# Side-chain substitutions in a minibinder against an SGNH hydrolase-type esterase

The target was an SGNH hydrolase-type esterase domain-containing protein from Actinomycetota.

Target sequence: MVGDELIAGVGDAKGLGWVGRVVARTRFPGTAMVFPLAIPGETTTAMSQRWDLESAKRFHPDPESDNRLVIALGRHDLDAGLSVARSRLNLANVLDVAEQRRLPVFVVGPPPGRPEDSDRLAELSGAFADVANRRRVPYVDTFTPLVTHEQWLADLATGVGGYPGQAGYGLMAWLVLHTGWHAWLGLPDDVT

Starting binder sequence: MKRMKLTKREQLVFDFFASMAKGLNKKQRRKFVREALEMLDDEFGGVDVSDKMVDKKMKEVEQ

Structure prediction before any mutation:
């Protein structure tokens, strides 16, 4: 997994984040290894420069191994002043390279943050959804369902640094689990 | 010792979980509700996940 500090579960007292909760509810058919390659403040520009080499260092070298990529970032593009067009292009380039290498990709969108950023973040999330959908890459919209959700907003208001807490990361995990996660892995929605 | 009354936080989370069952048939929705309760129990502890609790929550969702 490649992304920002949210894939490390920053703000979660349980230390699981949404990644740990999703993995805990996934019944892998064999041994599975998950490597959250989180960089605080990661942008799509920075991600586009590192994803290939850093993910390759974690892939199993056996050609029959099922190596996969999860991308989860975007909100720091706003802080870095990237245009939506630049962010769109950065993600598209990564997905096109991954497709050429037959590397399965799953994209988790940026969840809501500060209220003043909501319009820009909604536009960015829509752009990422479009990029992924045109390439038939699964995309989880974590913005739209959460932007007005009372518990999500409560977590951000009470969380240190404006990060989600236990409940908020649970909401993200539920969205991931029920928006194509099992189908992307080739697993039944039920525990096997 | 499992409880059938959710806290406000747990109810908000449950309502979000259950909202994603829209369009499912009754059998699929029941499974979805049970999964939601199980995730709440894992998260906060002490949440009843019995068939009785699932039946209770199914009635709430169907309202």
């Amino acid at each position: 997994m490649v992304g920002d500090e949210l894939i490390a579960g920053v703000g979660d007292a349980k230390g699981l984040g949404w990644v740990g909760r999703v993995v805990a509810r996934t019944r892998f058919p064999g041994t599975a290894m998950v490597f959250p390659l989180a960089i605080p403040g990661e942008t799509t520009t920075a991600m586009s420069q590192r994803w290939d080499l850093e993910s390759a260092k974690r892939f199993h070298p056996d050609p029959e191994s099922d190596n996969r990529l999860v991308i989860a970032l975007g909100r720091h593009d706003l802080d870095a002043g990237l245009s939506v067009a630049r962010s769109r292009l950065n993600l598209a380039n990564v997905l096109d390279v991954a497709e050429q290498r037959r590397l399965p990709v799953f994209v988790v969108g940026p969840p809501p943050g500060r209220p003043e950023d909501s319009d820009r973040l909604a536009e960015l999330s829509g752009a990422f959804a479009d990029v992924a959908n045109r390439r038939r890459v699964p995309y989880v919209d974590t913005f739209t369902p959460l932007v007005t959700h009372e518990q999500w907003l409560a977590d951000l208001a009470t969380g240190v640094g404006g990060y989600p807490g236990q409940a908020g990361y649970g909401l993200m995990a539920w969205l991931v689990l029920h928006t194509g996660w099992h189908a992307w892995l080739g697993l039944p929605d039920d525990v096997t | 010792m499992k409880r059938m009354k959710l806290t406000k936080r747990e109810q908000l989370v449950f309502d979000f979980f259950a909202s994603m069952a829209k369009g499912l048939n009754k059998k699929q929705r029941r499974k979805f509700v049970r999964e939601a309760l199980e995730m709440l129990d894992d998260e906060f502890g002490g949440v009843d996940v019995s068939d009785k609790m699932v039946d209770k929550k199914m009635k709430e969702v169907e309202q």

Every structure and binding outcome here was predicted computationally, and none was measured in an experiment.

## Design 1: F16I

Phe16, on the binder's first helix, lay against target Pro145, Leu146, His149, Leu171, Trp174 and Leu175. With isoleucine there, predicted affinity fell sharply, and the starting design remained the running best. The variant could not be placed reliably on the target, perhaps because the smaller, branched side chain could not cover this broad, mostly hydrophobic patch.

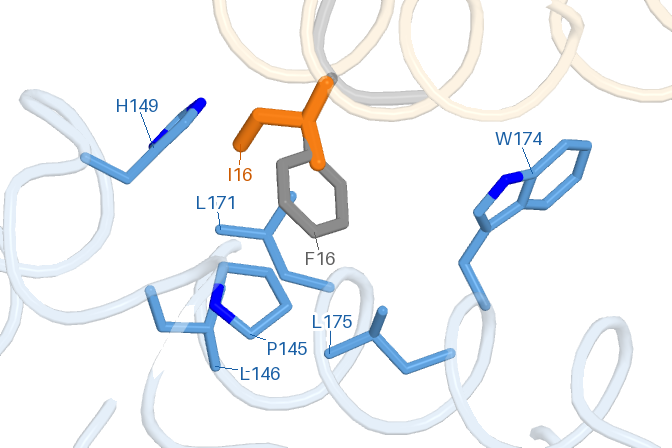
F16I overlaid on the earlier pose near target Leu146, Leu171 and Trp174, with the old side chain gray, the new one orange and target residues blue. Only one of the repeated predictions is pictured each time, with dashes for its possible hydrogen bonds; the text follows the consensus of the predictions, so the two can differ.

## Design 2: L12F

Binder Leu12, also on the first helix, touched target Glu150 and Gln151 and made a backbone hydrogen bond with His149. The phenylalanine variant ranked lower and was dropped. It kept the hydrogen bond and the Glu150 contact but lost Gln151, while binder Lys8 lost its salt bridge to Glu150. The ring probably fitted this polar edge less well.

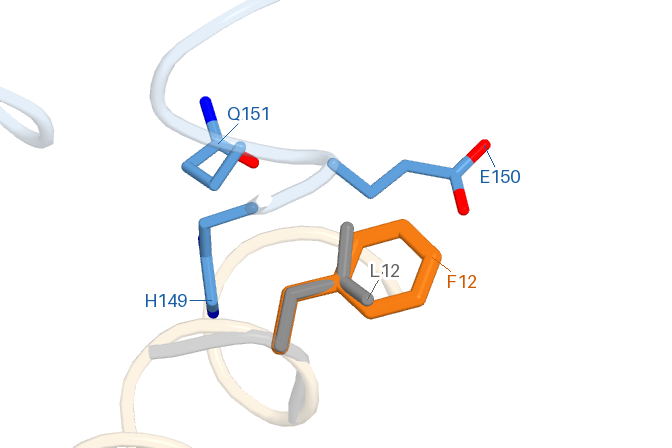
L12F beside target His149, Glu150 and Gln151.

## Design 3: L12E

Glutamate next replaced the same leucine, next to target His149, Glu150 and Gln151. The predicted effect was negative, so leucine stayed. Glu12 sat close to target Glu150, suggesting charge repulsion. Binder Arg9 gained a salt bridge to target Asp155 but left Ala167, binder Lys8 lost its salt bridge, and binder Met39 lost contact with target Gly170.

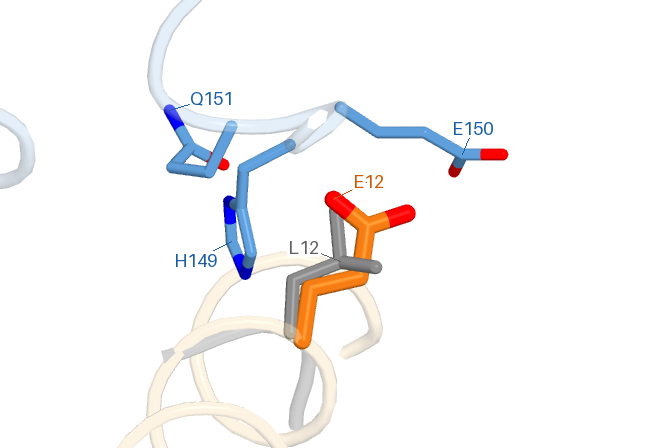
L12E with target His149, Glu150 and Gln151.

## Design 4: M39I and E43R

On the binder's second helix, Met39 rested against target Arg25, Gly170 and Trp174. Binder Glu43 formed a salt bridge with target Arg21 and hydrogen bonds with Lys14 and Gln166. Substituting both gave a far poorer predicted binder, which was discarded. No dependable binding geometry emerged. Arginine may have repelled target Arg21, but its effect could not be separated from the isoleucine's.

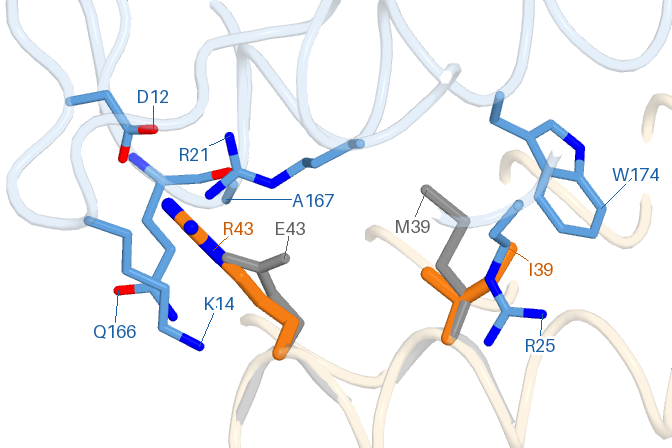
M39I and E43R overlaid on the earlier pose, near target Arg21, Arg25, Gln166 and Trp174.

## Design 5: M39F

Binder Met39, in contact with target Arg25, Gly170 and Trp174, was changed alone to phenylalanine. Predicted affinity rose, making this the running best. Phe39 had the same partners, so their identity did not explain the gain. A rigid ring plausibly filled the space between the target's arginine and tryptophan better than flexible methionine.

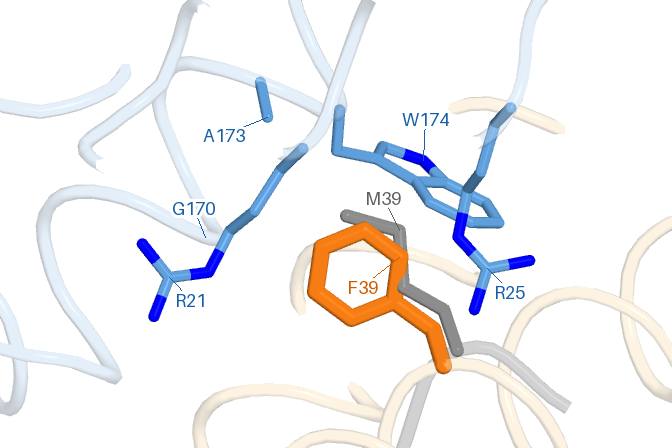
M39F among target Arg25, Gly170 and Trp174.

## Design 6: L12E

With Phe39 in place, glutamate again replaced binder Leu12, which still met target His149, Glu150 and Gln151. The design was inferior by the score and was not kept. This time the backbone hydrogen bond to His149 survived, but Glu12 again approached Glu150 and binder Lys8 lost its salt bridge, consistent with the same repulsion.

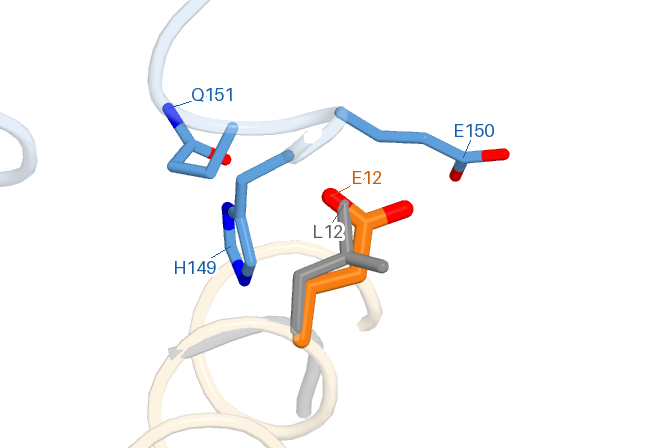
L12E in the Phe39 binder, next to target His149, Glu150 and Gln151.

## Design 7: V13L and F44Y

Val13 on the binder's first helix touched target Leu171, while Phe44 on its second touched target Gln166 and Ala167. The double substitution ranked higher and became the running best. Leu13 reached Ala167 as well as Leu171, Tyr44 kept only Gln166, and binder Asp42 lost a backbone hydrogen bond to target Lys14. Leucine's longer reach may have improved hydrophobic packing, though neither substitution was tested alone.

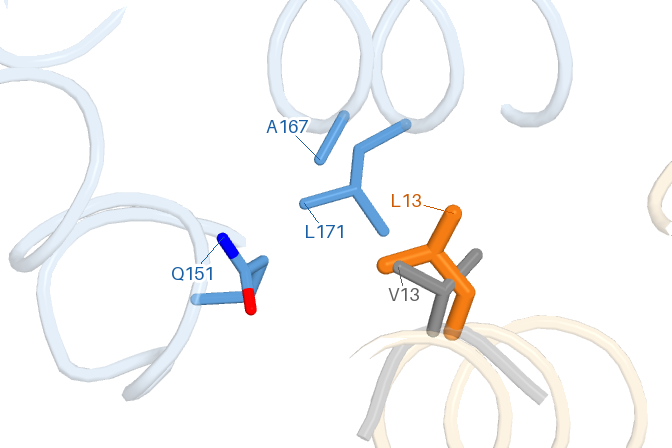
V13L near target Gln151, Ala167 and Leu171.

## Design 8: F16I

Isoleucine was tried again at binder Phe16, which now contacted target Pro145, Leu146, His149, Leu171 and Leu175. The predicted effect was strongly negative, and phenylalanine stayed. Ile16 retained only Pro145 and His149, and binder Phe17 lost its backbone hydrogen bond to target Trp174. Isoleucine appeared too short to reach the target's leucines.

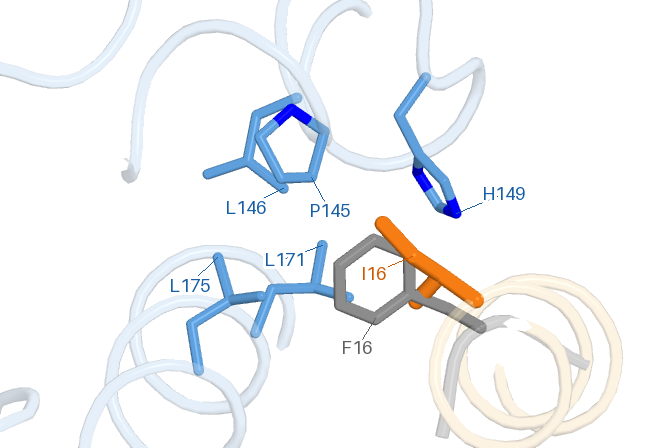
F16I with target Pro145, Leu146, His149, Leu171 and Leu175.

## Design 9: E35L

Glu35, on the binder's second helix, touched target Trp174 and hydrogen-bonded to His178, but also lay near the negatively charged Asp190. Leucine made a better predicted binder and was carried forward. Leu35 contacted Asp190 and gave up the other interactions. Relieving the charge repulsion probably outweighed losing the hydrogen bond.

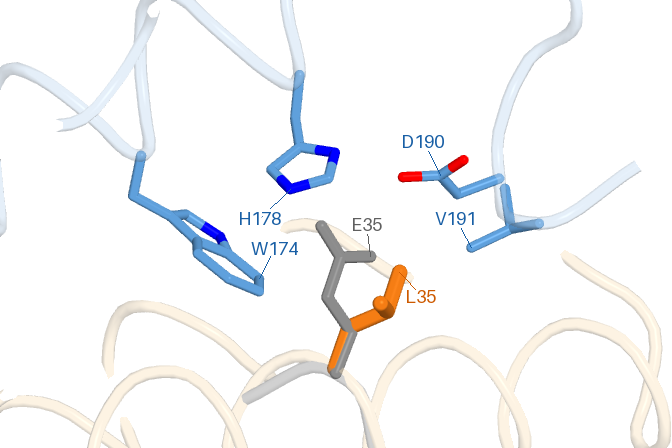
E35L beside target Trp174, His178 and Asp190.

## Design 10: E43I

Isoleucine replaced binder Glu43, which held a salt bridge to target Arg21 and hydrogen bonds to Gln166. Predicted affinity fell, leaving the running best unchanged. Ile43 touched Gln166 and made a backbone hydrogen bond to target Lys14, and binder Glu38 gained a salt bridge to target Arg25. These gains apparently did not make up for removing the carboxylate from Arg21 and Gln166.

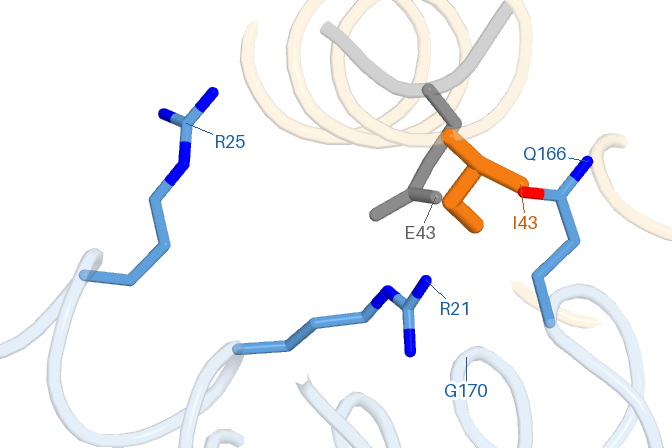
E43I near target Arg21, Arg25 and Gln166.

## Design 11: F17G and F39R

Phe17, on the binder's first helix, lay against target Leu171 and Trp174, while binder Phe39 met target Arg25, Gly170 and Trp174. With glycine and arginine in their places, the design ranked far lower and was set aside. Its position on the target was uncertain. Removing both rings likely stripped away packing around Trp174, although glycine could also have weakened the helix, and arginine could have repelled Arg25.

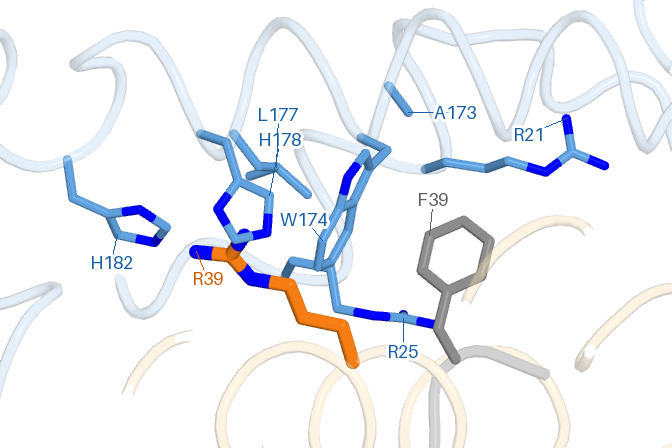
F39R with target Arg21, Arg25, Trp174 and His178.

## Design 12: Y44E

Binder Tyr44, which leaned on target Gln166, became glutamate. This was a poorer predicted binder, so tyrosine remained. Glu44 only grazed Gln166. Binder Arg9 gained a hydrogen bond to that residue but left target Ala167, and binder Leu13 lost a contact with target Gln151. The aromatic ring may have supported packing across this end of the interface.

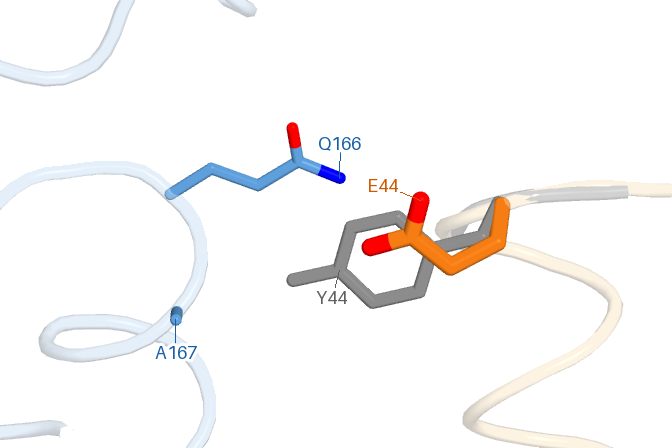
Y44E next to target Gln166 and Ala167.

## Design 13: F16W

Tryptophan replaced binder Phe16 amid target Pro145, Leu146, His149, Leu171 and Leu175. The result was far inferior by the score and was not retained. Trp16 kept all those partners and added target Trp174, so the contacts alone did not explain the drop. Taken with the isoleucine results, it suggested a site closely matched to phenylalanine's size and shape.

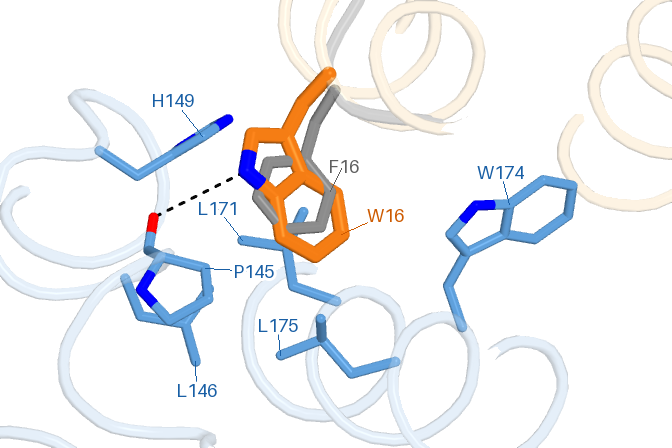
F16W among target Pro145, Leu146, His149, Leu171, Trp174 and Leu175.

## Design 14: F39S

Binder Phe39, set against target Arg25, Gly170 and Trp174, was reduced to serine. Predicted affinity fell steeply, and the running best stood. The modelled complex was too uncertain to reveal new contacts. A small polar side chain presumably left empty the space that methionine had occupied and phenylalanine had filled better.

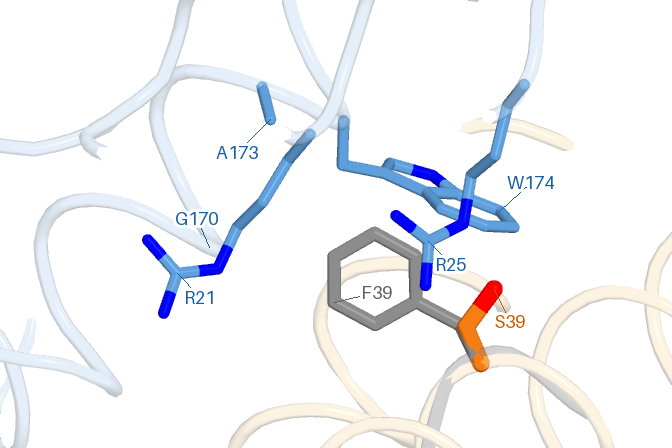
F39S overlaid on the earlier pose, near target Arg25, Gly170 and Trp174.

## Design 15: M20F and F32L

Met20 on the binder's first helix touched target Trp174, Leu175 and His178, and Phe32 on its second touched target Trp174, His178 and Val191. Together the substitutions had a positive predicted effect, and both were kept. Phe20 retained methionine's partners, Leu32 lost His178, and binder Phe16 regained contact with Trp174. Moving the aromatic bulk between helices may have improved the fit, but neither change could be credited separately.

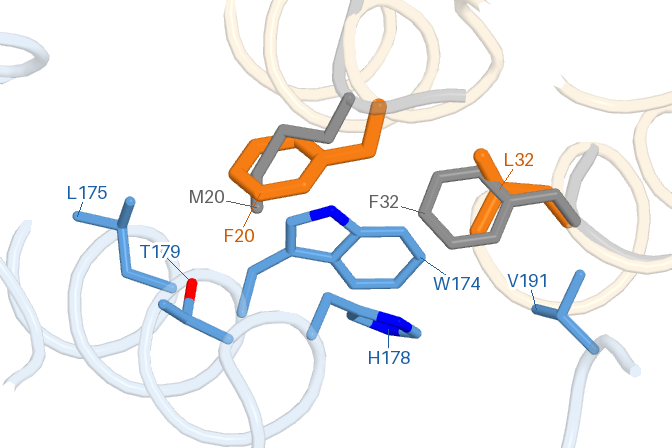
M20F and F32L around target Trp174, Leu175, His178 and Val191.

## The final design and what the predictions favored

Design 15 was the best overall. It carried V13L, M20F, F32L, E35L, M39F and F44Y, ranked far higher than the start, and had a confidently predicted interface.

Final binder sequence: MKRMKLTKREQLLFDFFASFAKGLNKKQRRKLVRLALEFLDDEYGGVDVSDKMVDKKMKEVEQ

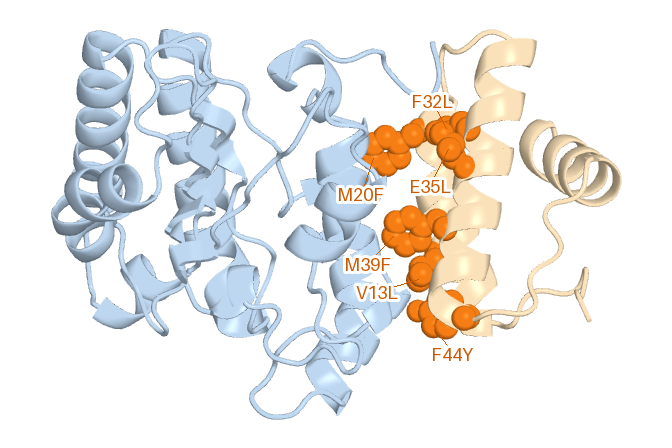
The final complex, with the target pale blue, the binder pale orange and side chains that differ from the start as orange spheres.

The predictions favored a hydrophobic binder face over target Leu171, Trp174 and Leu175, built on phenylalanines at binder positions 16, 17, 20 and 39 and leucines at 13, 32 and 35. The evidence was most direct for positions 16, 35 and 39, since the others changed only in pairs. At the edges, the predictions preferred binder Leu12 beside target Glu150 and Gln151, binder Glu43 paired with target Arg21, and an aromatic ring at binder position 44 against target Gln166.

They disfavored acidic side chains near target Glu150 or Asp190, loss of the negative charge at binder position 43, and a small polar residue at 39. Extra bulk was no general remedy: leucine ranked above phenylalanine at binder position 12, and phenylalanine ranked far above both isoleucine and tryptophan at 16.